User: The site on the Zn-dependent peptidase ImmA (M78 family) from Propionibacteriales is largely helical, and it mixes leucines with arginines and small polar residues. How can a nanobody cover the greasy parts while satisfying the polar groups beside them?

Target: MAVAHPWRALRSLPGVRVEWSKDDALLQGADAWWYPDQDVILMDARAKQVVKRCALAHELAHRERRDVPCSGRAERRQELAADRWAARWLIGIEPLAEVLRWTSCEVEAATELWVTLHLLRVRLQHLDPAERRYLSRRLSTVP

Starting nanobody: EVQLVESGGGLVQAGGSLRLSCVASGIILSNGWLAWYRQPPGNERDWVATIISGFKTYADSVKGRFTVSRDNAKNTLYLQMNSLEPEDTATYYCWDDLHQIWGQGTLVTVSS

Model: It needs nonpolar side chains that fit closely and partners for any polar groups it buries. All structures and binding effects here are computed, not measured. Numbering runs sequentially along each chain, without an antibody scheme, and each variant is compared with the running best, initially the starting nanobody.

User: What happens with F55Y and L98R together?

Model: Computed binding goes down sharply. The binder's F55, in CDR2, originally lies against target L100, T103 through E106, A109 and L124, while L98, in CDR3, meets target S136, R137 and S140. The variant has no reliable pose. A buried hydroxyl or a positive charge near target R137 could be responsible.

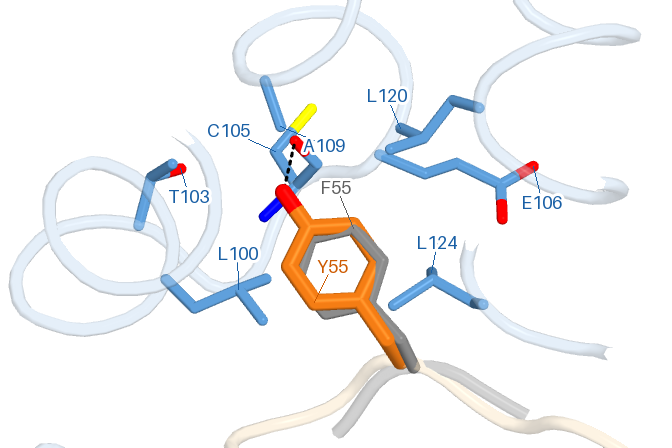
F55Y near target L100, E106 and L124, with the old side chain gray, the new one orange and target residues blue. The close-ups each come from a single predicted structure, whose polar contacts are dashed; some don't hold up in repeat predictions, and the text doesn't count them.

User: What about W33L?

Model: It is predicted to bind far worse. W33, in CDR1, rests against target L127 and R132, and its backbone hydrogen-bonds to target S136. With leucine, no dependable complex emerges, perhaps because a smaller, branched side chain cannot replace the flat ring.

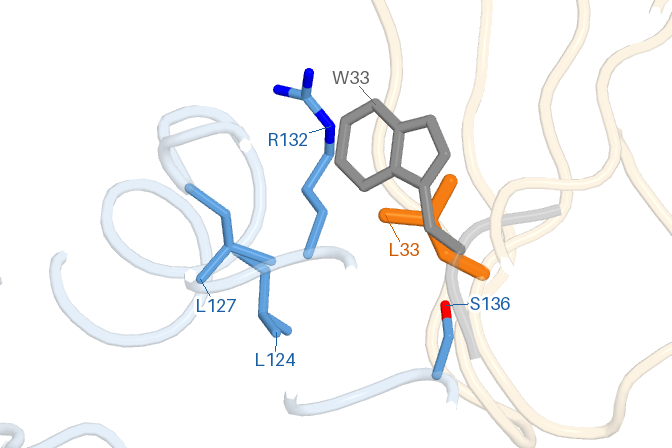
W33L beside target L127, R132 and S136.

User: And W33F?

Model: Computed binding stays about level, so the running best keeps tryptophan. Phenylalanine retains the contact with target R132 and the backbone bond to S136, but loses L127. Elsewhere, binder Y58 loses its backbone bond to target Q125, and binder L98 leaves target S140. Given the leucine result, an aromatic face against R132 seems to matter more than reaching L127.

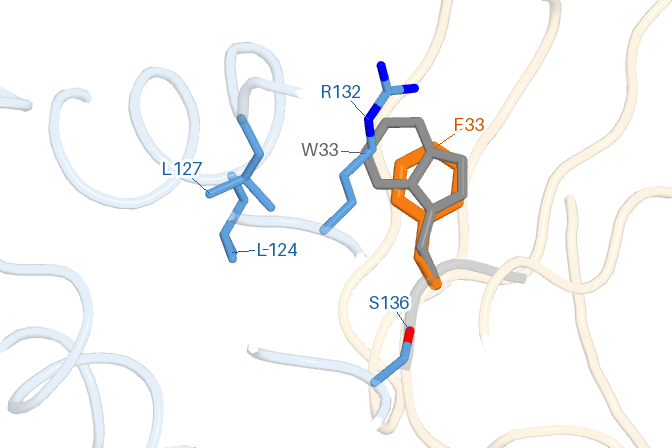
W33F beside target L127, R132 and S136.

User: How do I52V and L98F fare?

Model: The pair is computed to be strongly unfavorable. I52, in CDR2, only grazes target L100, L124, L127 and L139, and valine is shorter still. Phenylalanine adds bulk where binder L98 meets the target helix at S136 and R137. Without a credible pose, neither change can be singled out.

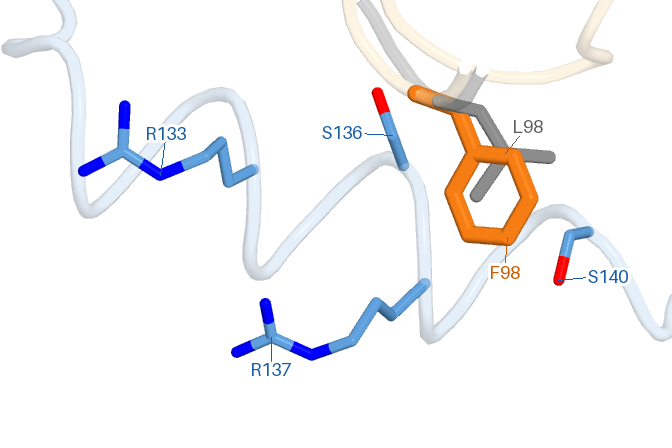
L98F near target S136, R137 and S140.

User: What do G32A and A59P do?

Model: They are predicted to diminish binding greatly, and the placement becomes uncertain. G32, in CDR1, skims target L135, S136 and L139, while A59, in CDR2, brushes target Q125. Alanine adds a methyl group and proline restricts the backbone, so crowding or an altered loop shape is plausible.

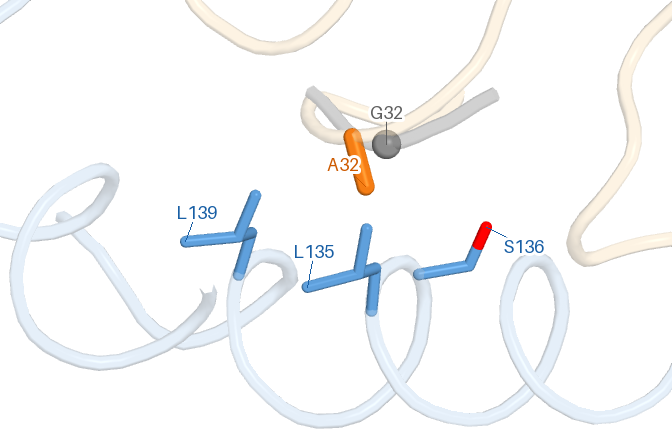
G32A near target L135, S136 and L139.

User: Suppose W33L is combined with F55Y?

Model: This variant is predicted to bind much worse. It removes the binder's ring beside target R132 and adds a hydroxyl near the patch around target L100 and L124, leaving no trustworthy pose. W33L alone does comparable damage, so little is learned about tyrosine.

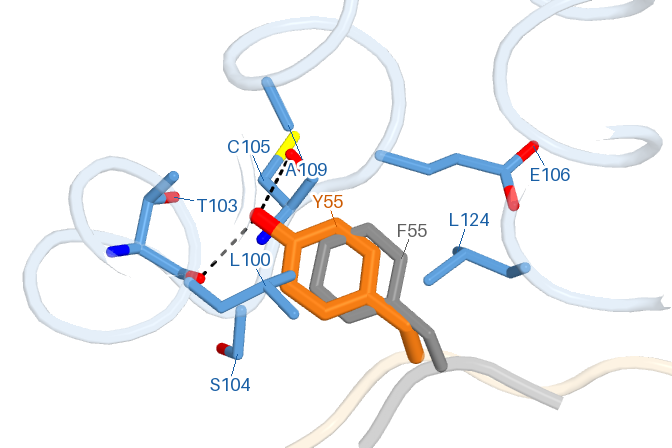
F55Y among target L100, T103, E106, A109 and L124.

User: What about W33R with F55W?

Model: Computed binding falls steeply, with no settled arrangement. Arginine puts a positive charge where the binder's ring met target R132, and tryptophan enlarges the ring lying against target L124. Repulsion and crowding are both possible, but the pair cannot separate them.

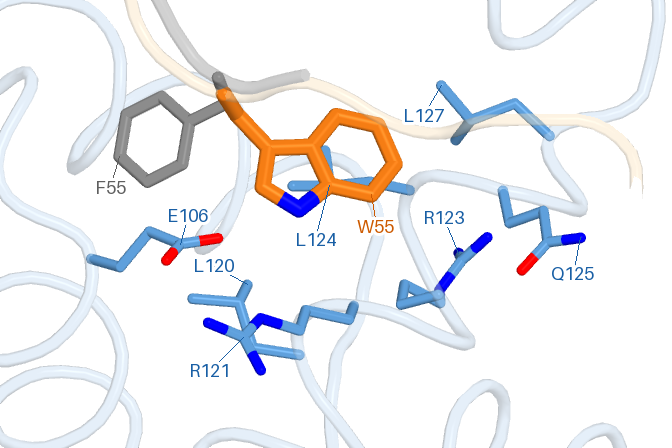
F55W, laid onto the earlier design's pose, near target E106, L124 and Q125.

User: And W33F with D97E?

Model: Predicted binding is essentially unchanged, and neither is carried forward. D97, in CDR3, touches target R132 and forms hydrogen bonds involving the backbone with target R133. The longer glutamate trades those bonds for salt bridges to both arginines. Binder F33 again loses target L127, L98 leaves target S140, and S53 loses its bond to the target L100 backbone. Exposed salt bridges compete with water, which may limit their value.

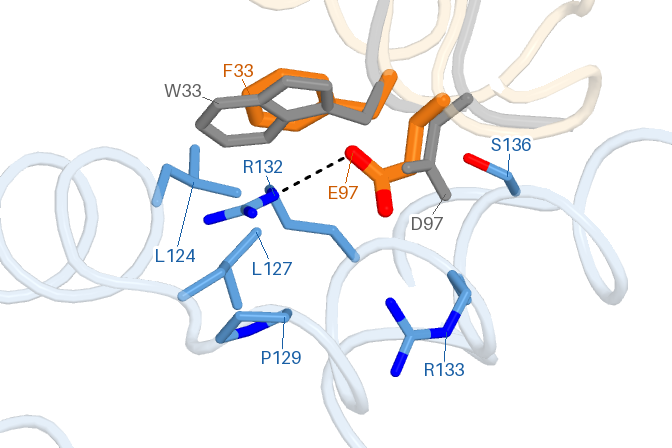
D97E and W33F near target L127, R132, R133 and S136.

User: What does S30F do?

Model: It is computed to be highly unfavorable. S30, in CDR1, makes only glancing contact with target S136, and phenylalanine yields no convincing pose. The large ring may clash or disturb the loop, though such a light contact does not settle the cause.

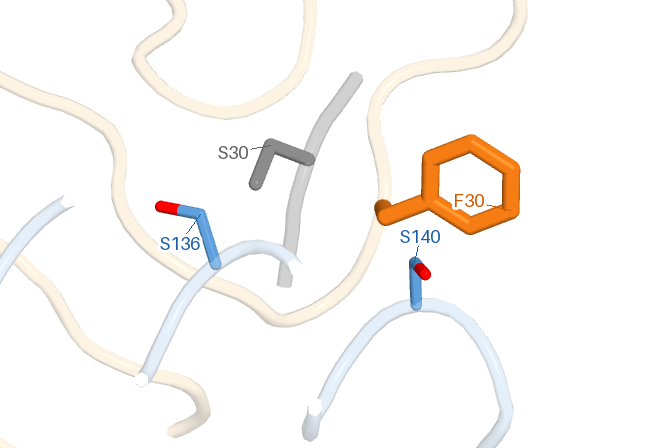
S30F, laid onto the earlier design's pose, near target S136 and S140.

User: How about Q100I?

Model: Computed binding goes down. The binder's Q100, in CDR3, leans on target R133, whereas isoleucine holds no lasting contact. Binder S53 also loses its bond to target L100, and F55 slips off target T103. A flexible polar side chain probably suits that arginine better than a branched, greasy one.

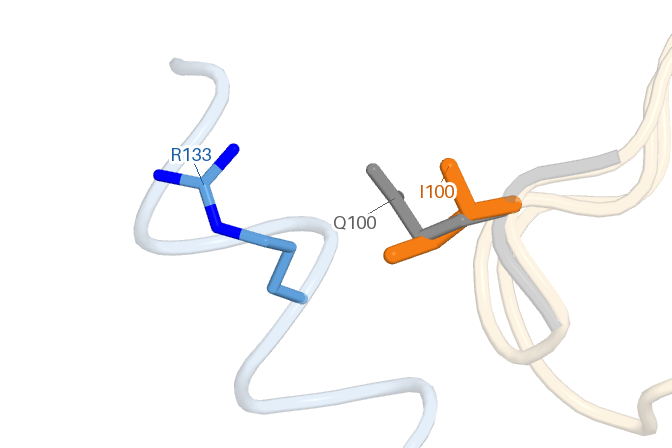
Q100I near target R133.

User: What comes of I52Y and L98V?

Model: Together they are predicted to diminish binding severely. Tyrosine brings a large ring toward the target leucines that binder I52 grazed, while valine shortens the side chain facing target S136, R137 and S140. The complex is too uncertain to show which matters.

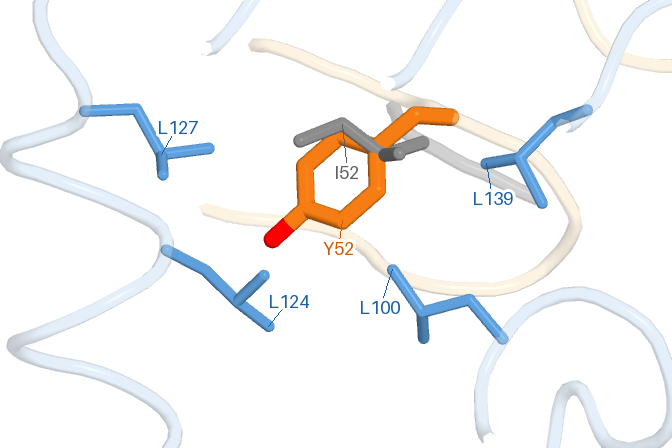
I52Y near target L100, L124, L127 and L139.

User: And L98Q by itself?

Model: It is predicted to bind worse. Glutamine loses leucine's contact with target R137 and only brushes S136 and S140, while binder Q100 comes away from target R133. Leucine's nonpolar shape appears to seat this loop on the helix, consistent with the paired variants at 98.

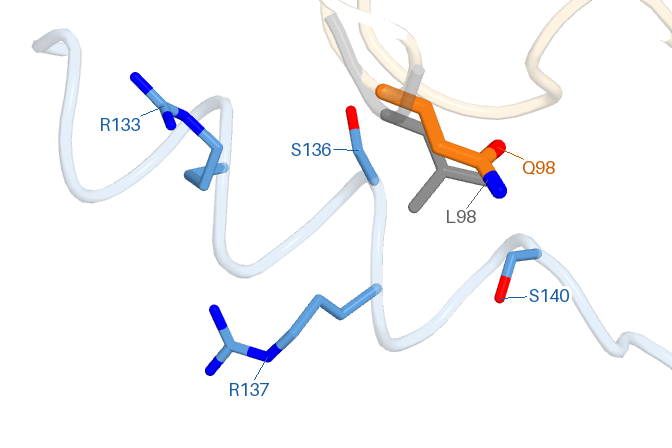
L98Q near target S136, R137 and S140.

User: What about Y58F and D97S?

Model: Computed binding drops a long way, and no reliable pose remains. Y58, in CDR2, bonds to target Q125 through its backbone, which phenylalanine could also do. Serine removes the binder's negative charge beside target R132 and R133. That makes D97S the likelier cause, although it is not isolated.

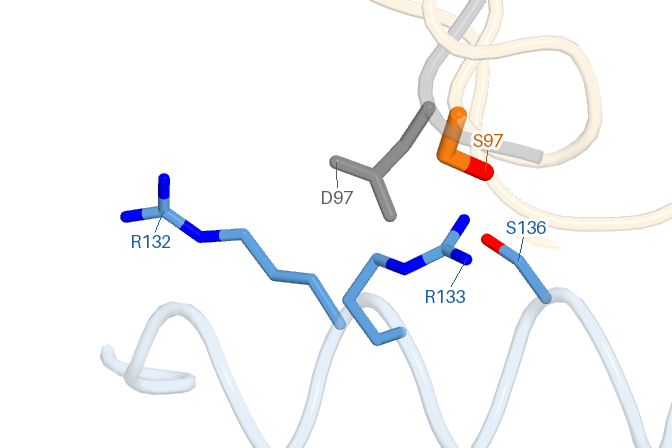
D97S, laid onto the earlier design's pose, near target R132, R133 and S136.

User: What happens with G54A?

Model: It is predicted to boost binding, and becomes the running best. G54, in CDR2, has no persistent target contact, but alanine's methyl group rests against target S104. Binder D97 gains packing against target R133, while S53 loses its bond to the target L100 backbone. The methyl may fill a small gap or steady the loop.

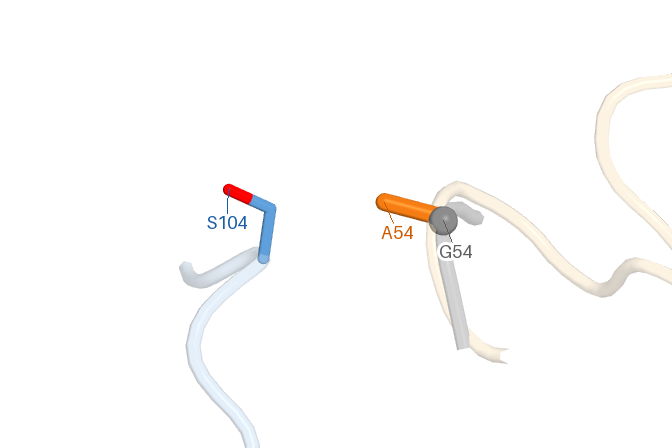
G54A beside target S104.

User: On that background, what do S53A and Y58R do?

Model: Computed binding goes up, and both join G54A in the running best. Binder position 53, in CDR2, grazes target L100 before and after, so alanine removes a hydroxyl that was no longer bonded there. R58 keeps the backbone bond to target Q125. Farther away, binder D97 gains a salt bridge to target R133 and a hydrogen bond to S136, while losing R132 and its bond to the R133 backbone. Local contacts do not explain the gain, and neither change can take sole credit.

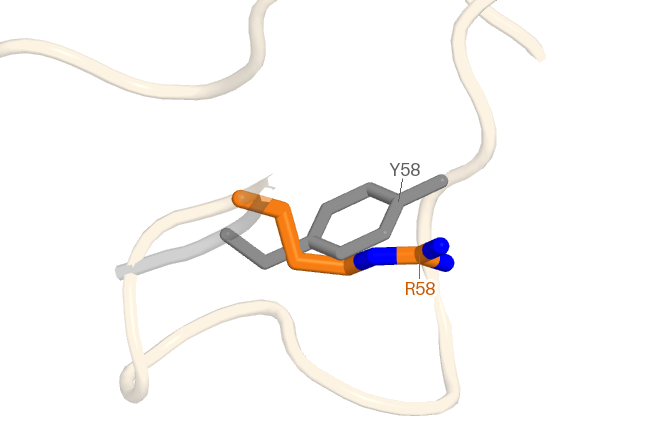
Y58R, with no target residue close enough to be drawn.

User: And G32R with Q100K?

Model: The combination is computed to be very unfavorable, so the running best stands. Arginine adds bulk where binder G32 skimmed target L135, S136 and L139, and lysine puts a positive charge beside target R133. Either could explain the lack of a dependable pose.

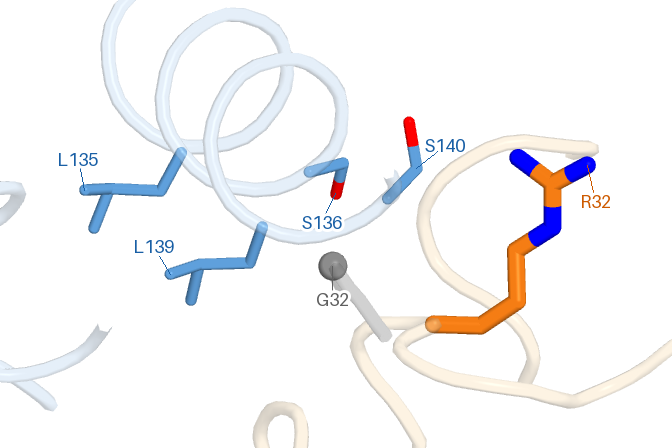
G32R near target L135, S136 and L139.

User: Which design is best overall?

Model: The one carrying S53A, G54A and Y58R. It is predicted to bind far better than the start, with moderate confidence in its modelled interface.

Final nanobody: EVQLVESGGGLVQAGGSLRLSCVASGIILSNGWLAWYRQPPGNERDWVATIIAAFKTRADSVKGRFTVSRDNAKNTLYLQMNSLEPEDTATYYCWDDLHQIWGQGTLVTVSS

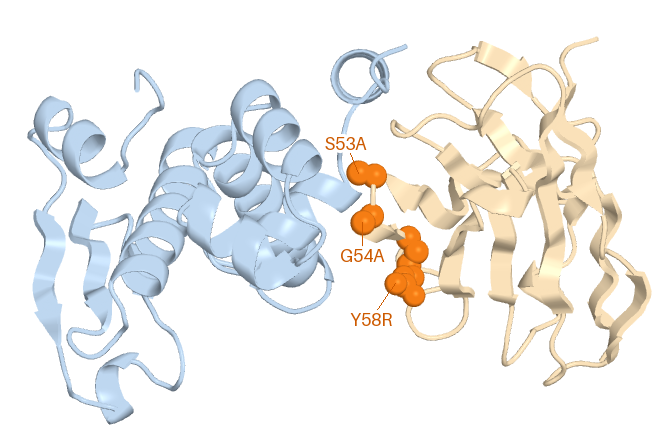
The final complex, with the target pale blue, the binder pale orange and side chains that differ from the start as orange spheres.

User: What does this target want from a binder?

Model: The predictions favor an aromatic ring at binder position 33 against target R132, an acidic side chain at 97 beside target R133, leucine at 98 along the helix, and glutamine at 100. In CDR2, they favor alanine at 54 against target S104, plus A53 and R58 as a pair. F55 covers the patch around target L100 and L124, although its replacements appear only alongside other changes. Binder W47, T57, D60 and the R58 backbone surround target Q125.

The predictions argue against leucine at 33, a bulky ring at 30, glutamine at 98 and isoleucine at 100. More tentatively, since the evidence comes from paired changes, they favor keeping G32 and I52 and avoiding positive charges that face the target's arginines.